Client: The target is single-stranded DNA-binding protein: MNKVFLIGNLTKDPELASTNSGIKFCRFTLAVSRSYSKDGKRETDFLPVVVWRAQADNCARYLKKGSKAAISGSIQTRSYDTQDGSRRYVTEIAADEVQFLSTRSDENGSDDVDFDDLKPIDEDLPF

The starting minibinder is: GPEPDPNVIVAAPVDFLRNPRMRRETIRILRRMARRRGIRMRTSFRRFSELPPYVRRALEEGRLASYQELDPGVFLHIETTRLTPEELQ

A model of the two together, with the target as the first chain:
């Protein structure tokens, strides 16, 4: 099982729902822009996230379109049947932790990059 | 001990990483979340010329995304490893 740590922005308001047995869950999609693509253009990943039980209520209450959130979770695949009879697979992140992040500070965006903020580490990539 | 490196995915929007204040907070948040899961996260800035040759070739061919380009020719490298029990204190 892989481990995933994400930060991104919600593309829409979250959707709160319940299973038939009454277990609450919240689904939302995070937009996470990539730093590189083969075209030289920046690509954006749209990652579906599911959050269960108590955190689901909090997500539905405090998150909205454009909110910034940090996610800890794992990659899961679920499937569904389409009306033409074919089976589709959807990759989603099953969150085990959601942290709500401030969206008000630094809304003005900046092109400045401060290289002094991070510790340099010169290290080869592992295979 | 001999714990293998974790198979970990880390991602954040490049706009969060371009602003120095947002970048600092973003990295701090990710690092803290990873630590609660037993994972050390290290970051560094690199210029394209400072990348290992096989990384440079992979990026030119569109194959590798372990480095995040913040601006033309400026890359953020994020590395994850398993924390030891002593480091978890």
């Amino acid at each position: 099982m892989n481990k995933v740590f994400l930060i991104g922005n919600l593309t829409k308001d979250p959707e709160l729902a319940s299973t038939n047995s009454g277990i609450k869950f919240c689904r939302f999609t995070l937009a996470v822009s990539r730093s590189y693509s083969k075209d030289g253009k920046r690509e954006t990943d749209f990652l579906p996230v599911v959050v269960w039980r108590a955190q689901a209520d909090n997500c539905a209450r405090y998150l909205k379109k454009g909110s910034k959130a940090a996610i800890s979770g794992s990659i899961q695949t679920r499937s569904y049947d389409t009306q033409d009879g074919s089976r589709r697979y959807v990759t989603e992140i099953a969150a085990d932790e959601v942290q709500f992040l401030s969206t008000r500070s630094d809304e003005n965006g900046s092109d400045d990059v401060d290289f002094d903020d991070l510790k340099p580490i010169d290290e080869d990539l592992p295979f | 001990g001999p714990e293998p490196d974790p198979n970990v995915i880390v991602a954040a929007p490049v706009d969060f990483l371009r602003n120095p204040r947002m970048r600092r907070e973003t990295i701090r948040i990710l690092r803290r979340m990873a630590r609660r899961r037993g994972i050390r996260m290290r970051t560094s800035f690199r210029r394209f010329s400072e990348l290992p040759p096989y990384v440079r070739r992979a990026l030119e061919e569109g194959r590798l995304a372990s480095y995040q380009e913040l601006d033309p020719g400026v890359f953020l490298h994020i590395e994850t490893t398993r924390l030891t029990p002593e480091e978890l204190q």

Consultant: Every structure and every effect on binding here is a computed prediction, not a measurement.

Client: The first step is R47V/Y54W. The binder's loop residue R47 grazes target F115, while Y54 in helix 3 has no stable contact. How does this rate for binding?

Consultant: Neutral, most likely. The modelled pose shifts, but neither new side chain engages the target. The start remains the working design.

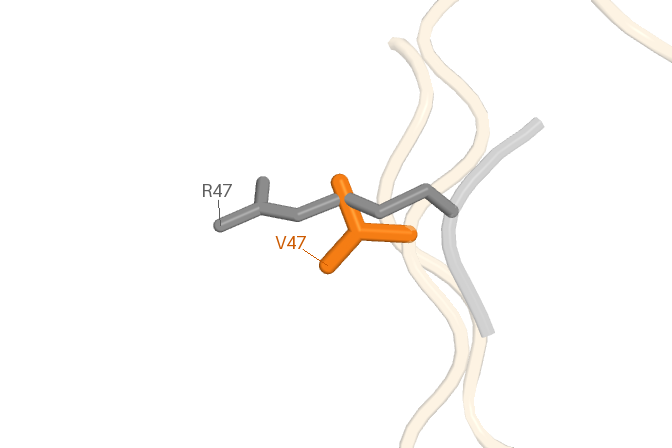
R47V, with the old side chain gray and the new one orange; target residues, blue in close-ups, are too distant to appear. Throughout, dashed lines are the polar contacts of just the one model drawn; the text counts only contacts that most of the models share.

Client: M22 in binder helix 2 brushes target K68 and D106, and S44 in strand 2 rests on target P120. Does M22E/S44L disrupt association?

Consultant: Yes, predicted association is disrupted. No reliable pose emerges, and neither swap can be singled out.

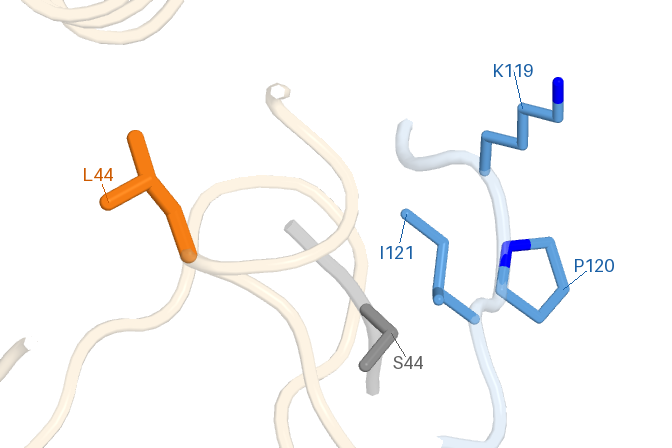
S44L overlaid on the earlier pose, beside target K119, P120 and I121.

Client: T26 in binder helix 2 lies against target I7. Rate T26F: helps, hurts, or neutral?

Consultant: It hurts predicted binding. The new contacts are uncertain, but an aromatic ring may be too bulky there.

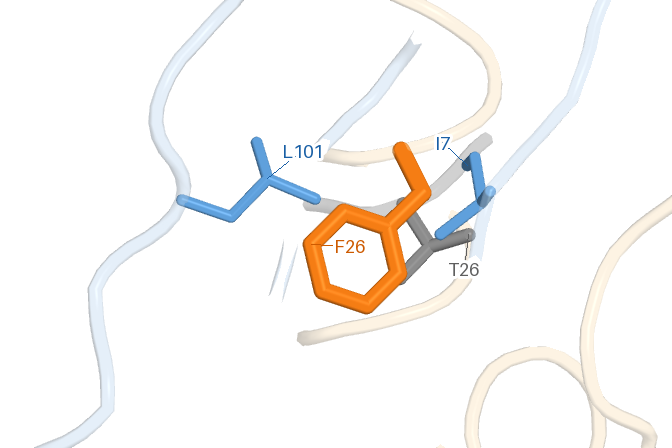
T26F with target I7 and L101.

Client: In binder helix 1, V14 touches target S35 and R42, and its backbone hydrogen-bonds to target S33. E60 in helix 3 skims target Y36. How does V14L/E60G rate?

Consultant: Probably neutral, by the prediction. Binder L14 keeps the S33 bond and S35 contact but loses R42, while G60 only grazes target K38.

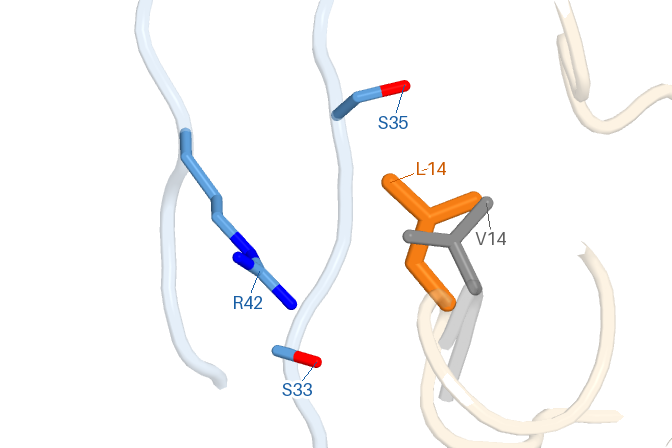
V14L with target S33, S35 and R42.

Client: The binder's loop residue A12 lightly touches target I7, V32 and S33. R37 in helix 2 lies against target K3 and F5 and forms salt bridges with D96 and E97. Does A12L/R37Y disrupt association?

Consultant: Yes, it is expected to, and the binder has no dependable placement. Losing those salt bridges is a plausible cause, though A12L may contribute.

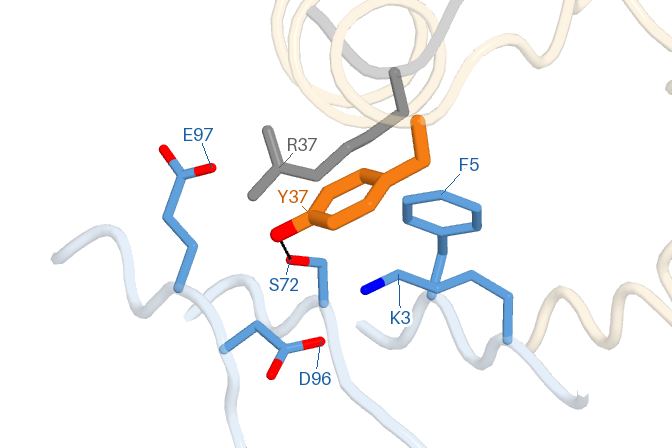
R37Y with target K3, F5, S72, D96 and E97.

Client: R23 in binder helix 2 forms a salt bridge with target D117. Does R23E help, hurt, or neither?

Consultant: It hurts computed binding. The pose is unresolved, but the reversed charge probably repels the target's acidic tail.

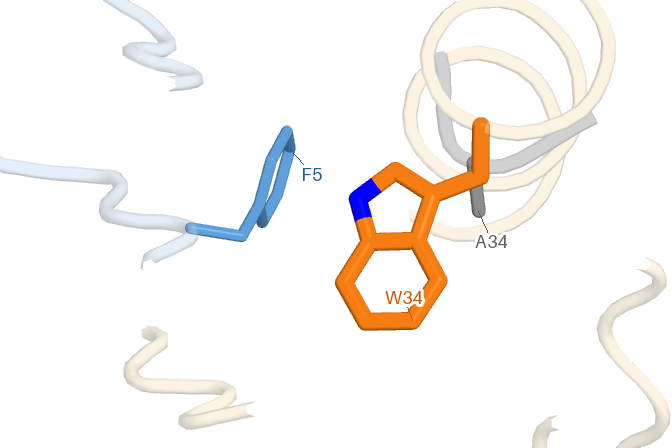
R23E with target K68 and tail residues including D114, F115 and D117.

Client: A34 in binder helix 2 sits on target F5, and loop residue R47 grazes target F115. Rate A34W/R47F.

Consultant: Harmful, most likely, with no trustworthy pose predicted. Tryptophan may crowd F5, although its effect isn't isolated.

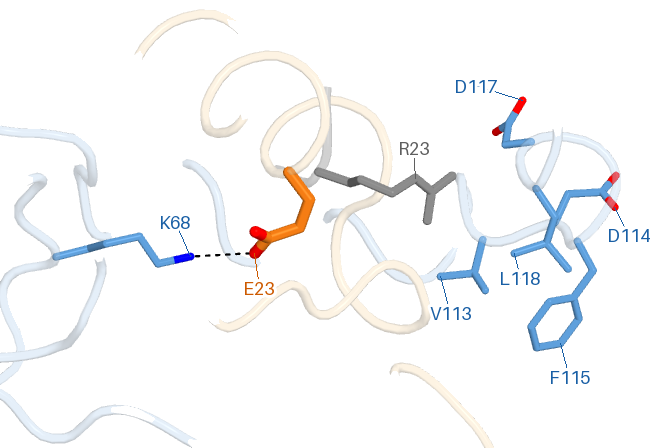
A34W with target F5.

Client: A34L/T43Q replaces that same alanine, plus T43 in binder strand 2, which brushes target I121. Does it disrupt association?

Consultant: Yes, modelled association suffers, and the contacts are unclear. Even leucine may be too large beside F5, though T43Q could matter too.

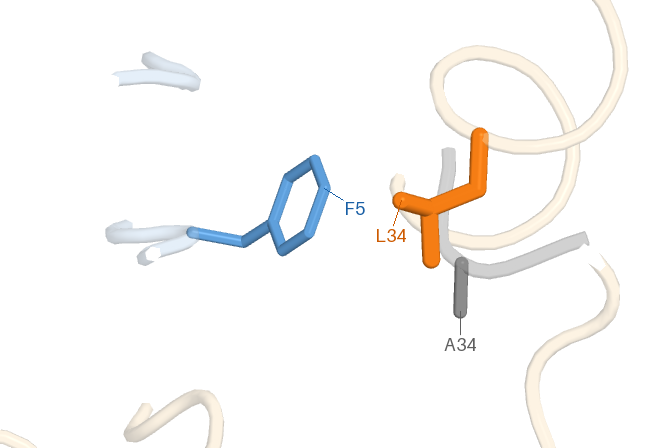
A34L with target F5.

Client: Back to binder V14, beside target S33, S35 and R42. Is V14Y helpful, harmful, or neutral?

Consultant: Neutral, as predicted. Tyrosine keeps the S33 bond and R42 contact, while binder D15 loses its salt bridge to R42. A bond made through the backbone may explain why both leucine and tyrosine are tolerated.

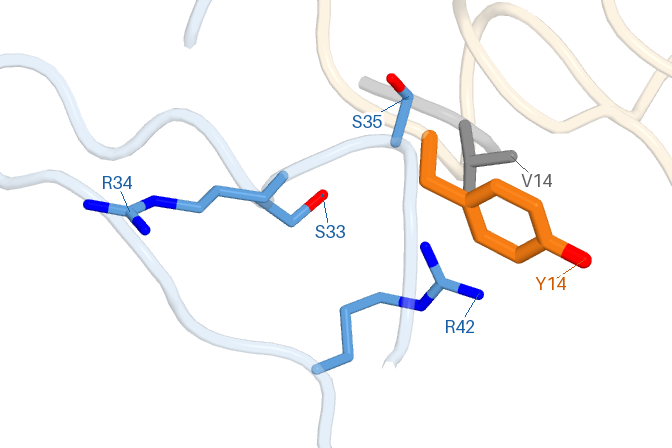
V14Y with target S33, R34, S35 and R42.

Client: V8 in binder strand 1 rests against target K3 and F5, and loop residue G62 skims target Y36 and K38. How does V8Q/G62Y rate?

Consultant: Most likely harmful; the prediction settles on no clear pose. Polar glutamine may suit F5 poorly, or the loop may need glycine's flexibility. The working design is still the start.

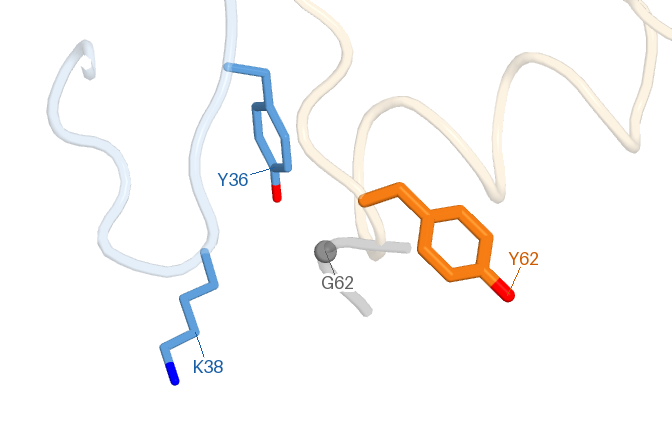
G62Y overlaid on the earlier pose, beside target Y36 and K38.

Client: In binder strand 2, I39 contacts target K3 and F5, and F45 contacts target L118. Does I39Y/F45M disrupt association?

Consultant: No, predicted association is strongly promoted, and this becomes the working design. In a shifted pose, binder Y39 still meets K3 and F5, while M45 has no lasting contact. Tyrosine may cover the phenylalanine ring and lysine's hydrocarbon stem better, but the credit belongs to the pair.

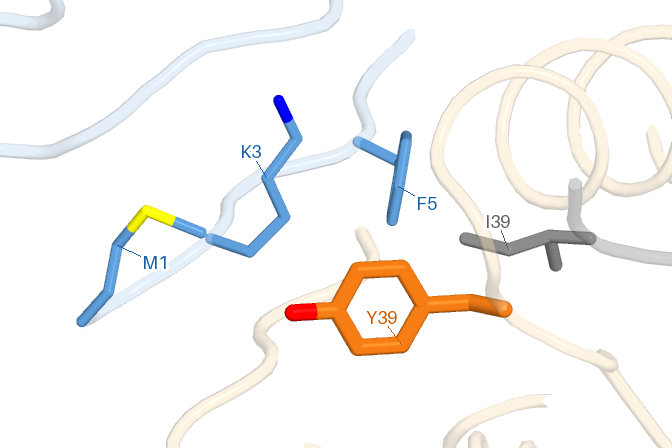
I39Y with target M1, K3 and F5.

Client: Binder V14 now shares a backbone hydrogen bond with target S33 and touches R34, S35 and R42. Binder M22 lies on target F115 and L118. Does V14P/M22E help, hurt, or neither?

Consultant: It hurts predicted binding greatly. P14 retains only R42, and E22 trades the tail contacts for a salt bridge with target K68. Proline lacks an amide hydrogen, which may explain the lost S33 bond. However, M22E also features in an earlier losing pair, so either could be responsible.

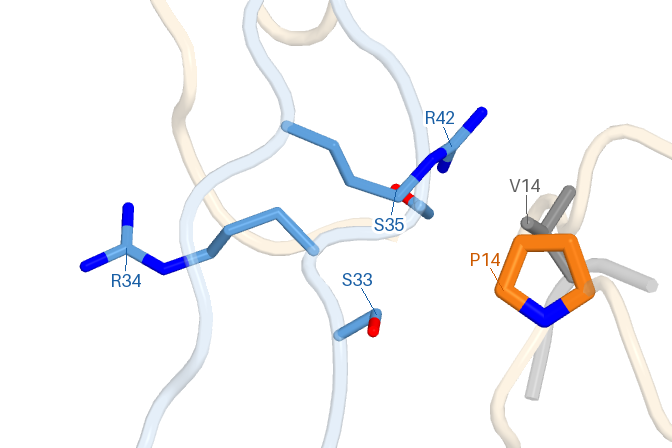
V14P with target S33, R34, S35 and R42.

Client: In binder helix 2, T26 touches target I7 and A34 touches target F5. Rate T26D/A34K.

Consultant: Very harmful, most likely, with a different modelled pose. D26 pairs with target K68, and K34 still meets F5. Charges may suit this nonpolar patch poorly, and lysine may crowd it, as suspected for tryptophan and leucine.

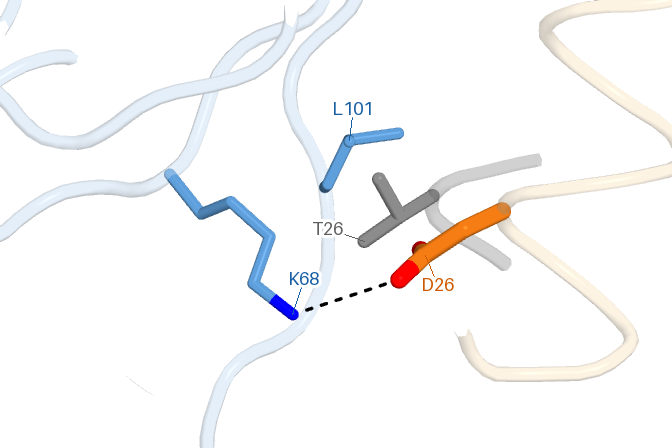
T26D with target K68 and L101.

Client: F16 in binder helix 1 leans on target I7 and K68, and E25 in helix 2 on target F115 and L118. Does F16D/E25R disrupt association?

Consultant: No, computed association is promoted, and both swaps join the working design. D16 forms a salt bridge with K68, while R25 has no steady partner. The charge pair is a plausible reason, though neither swap is assessed alone.

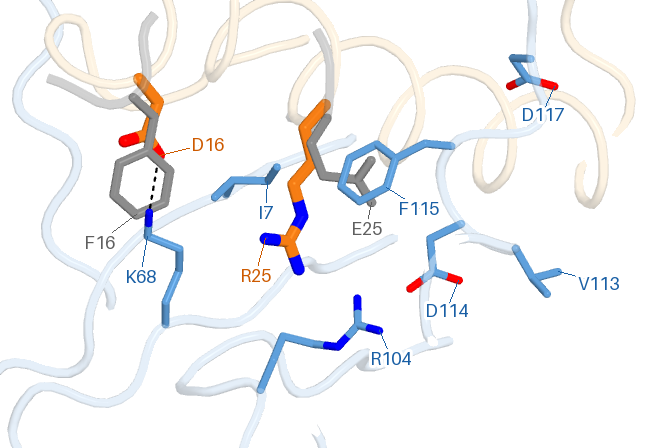
F16D/E25R with target residues including I7, K68, R104 and F115.

Client: Y67 in binder strand 3 has no stable target contact. Y67A: helps, hurts, or neutral?

Consultant: It helps predicted binding and is carried forward. Alanine makes no stable contact either. The pose shifts and the backbone of binder G62 gains a hydrogen bond to target R34, but contacts at the swapped position don't explain the gain.

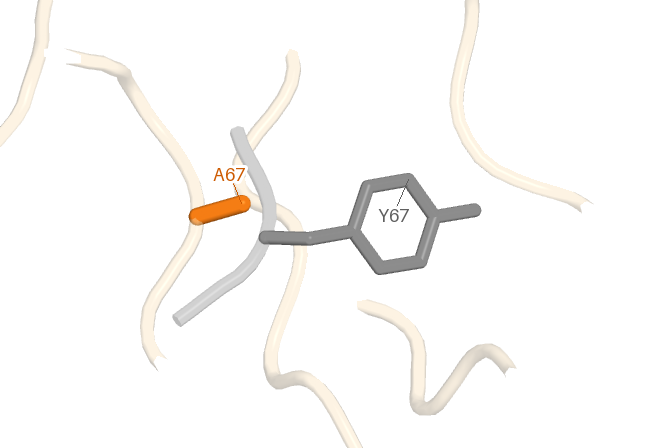
Y67A, with no target residue near enough to draw.

Client: The binder's loop residue N7 pairs backbones with target K3, and L30 in helix 2 nestles against target F5, L6 and I7. How does N7E/L30W rate?

Consultant: Neutral, most likely, so the working design stays. Both positions keep their modelled contacts, and W30 adds a hydrogen bond to the backbone of L6. Losses elsewhere, including binder R37's contact with F5, may offset that.

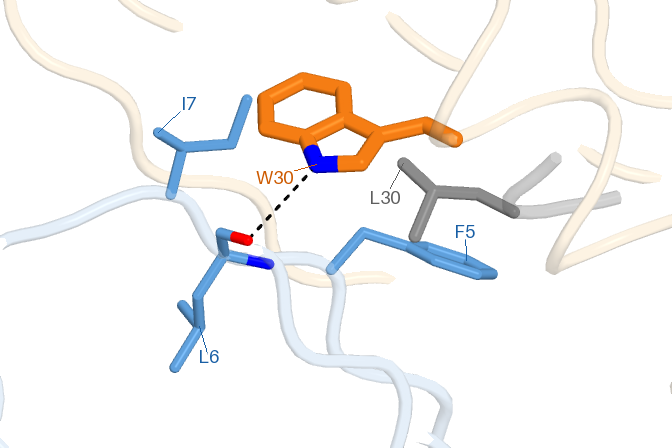
L30W with target F5, L6 and I7.

Client: Which design ranks highest overall?

Consultant: The one carrying F16D/E25R/I39Y/F45M/Y67A, predicted to bind far better than the start: GPEPDPNVIVAAPVDDLRNPRMRRRTIRILRRMARRRGYRMRTSMRRFSELPPYVRRALEEGRLASAQELDPGVFLHIETTRLTPEELQ

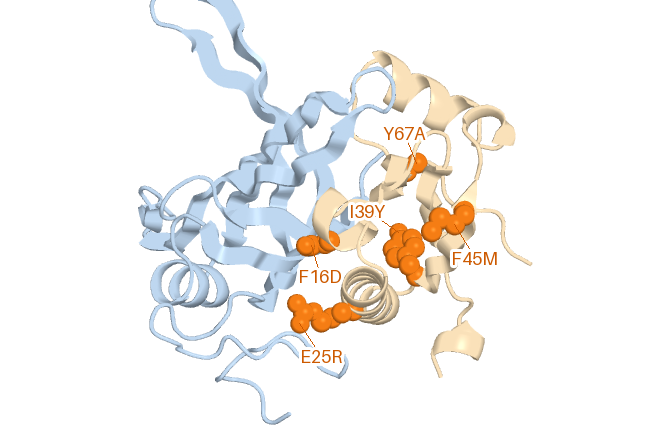
The final complex, with the target pale blue, the binder pale orange and side chains that differ from the start as orange spheres.

Client: What does this target want from a binder?

Consultant: The predictions favor a strand that pairs backbones with target K3, F5 and I7, here through binder N7, I9 and A11. Around it, binder V8, L30, M33, A34 and aromatic Y39 cover target F5 with largely nonpolar surface. Binder position 30 appears to accept tryptophan, whereas position 34 seems best kept small, although every larger residue there comes with a second swap.

At the edges, they favor complementary charges: binder R36 and R37 against the target's D96 and E97 patch, binder D15 against target R42, and binder D16 against target K68. A salt bridge alone is no guarantee, since two far worse variants also reach K68. Binder position 14 accepts valine, leucine or tyrosine, all of which keep a backbone bond to target S33.

In the binder, the clearest things to avoid are phenylalanine at 26 and glutamate at 23. Paired swaps also argue, less firmly, against proline at 14, glutamate at 22, aspartate at 26, glutamine at 8 and giving up the arginine at 37.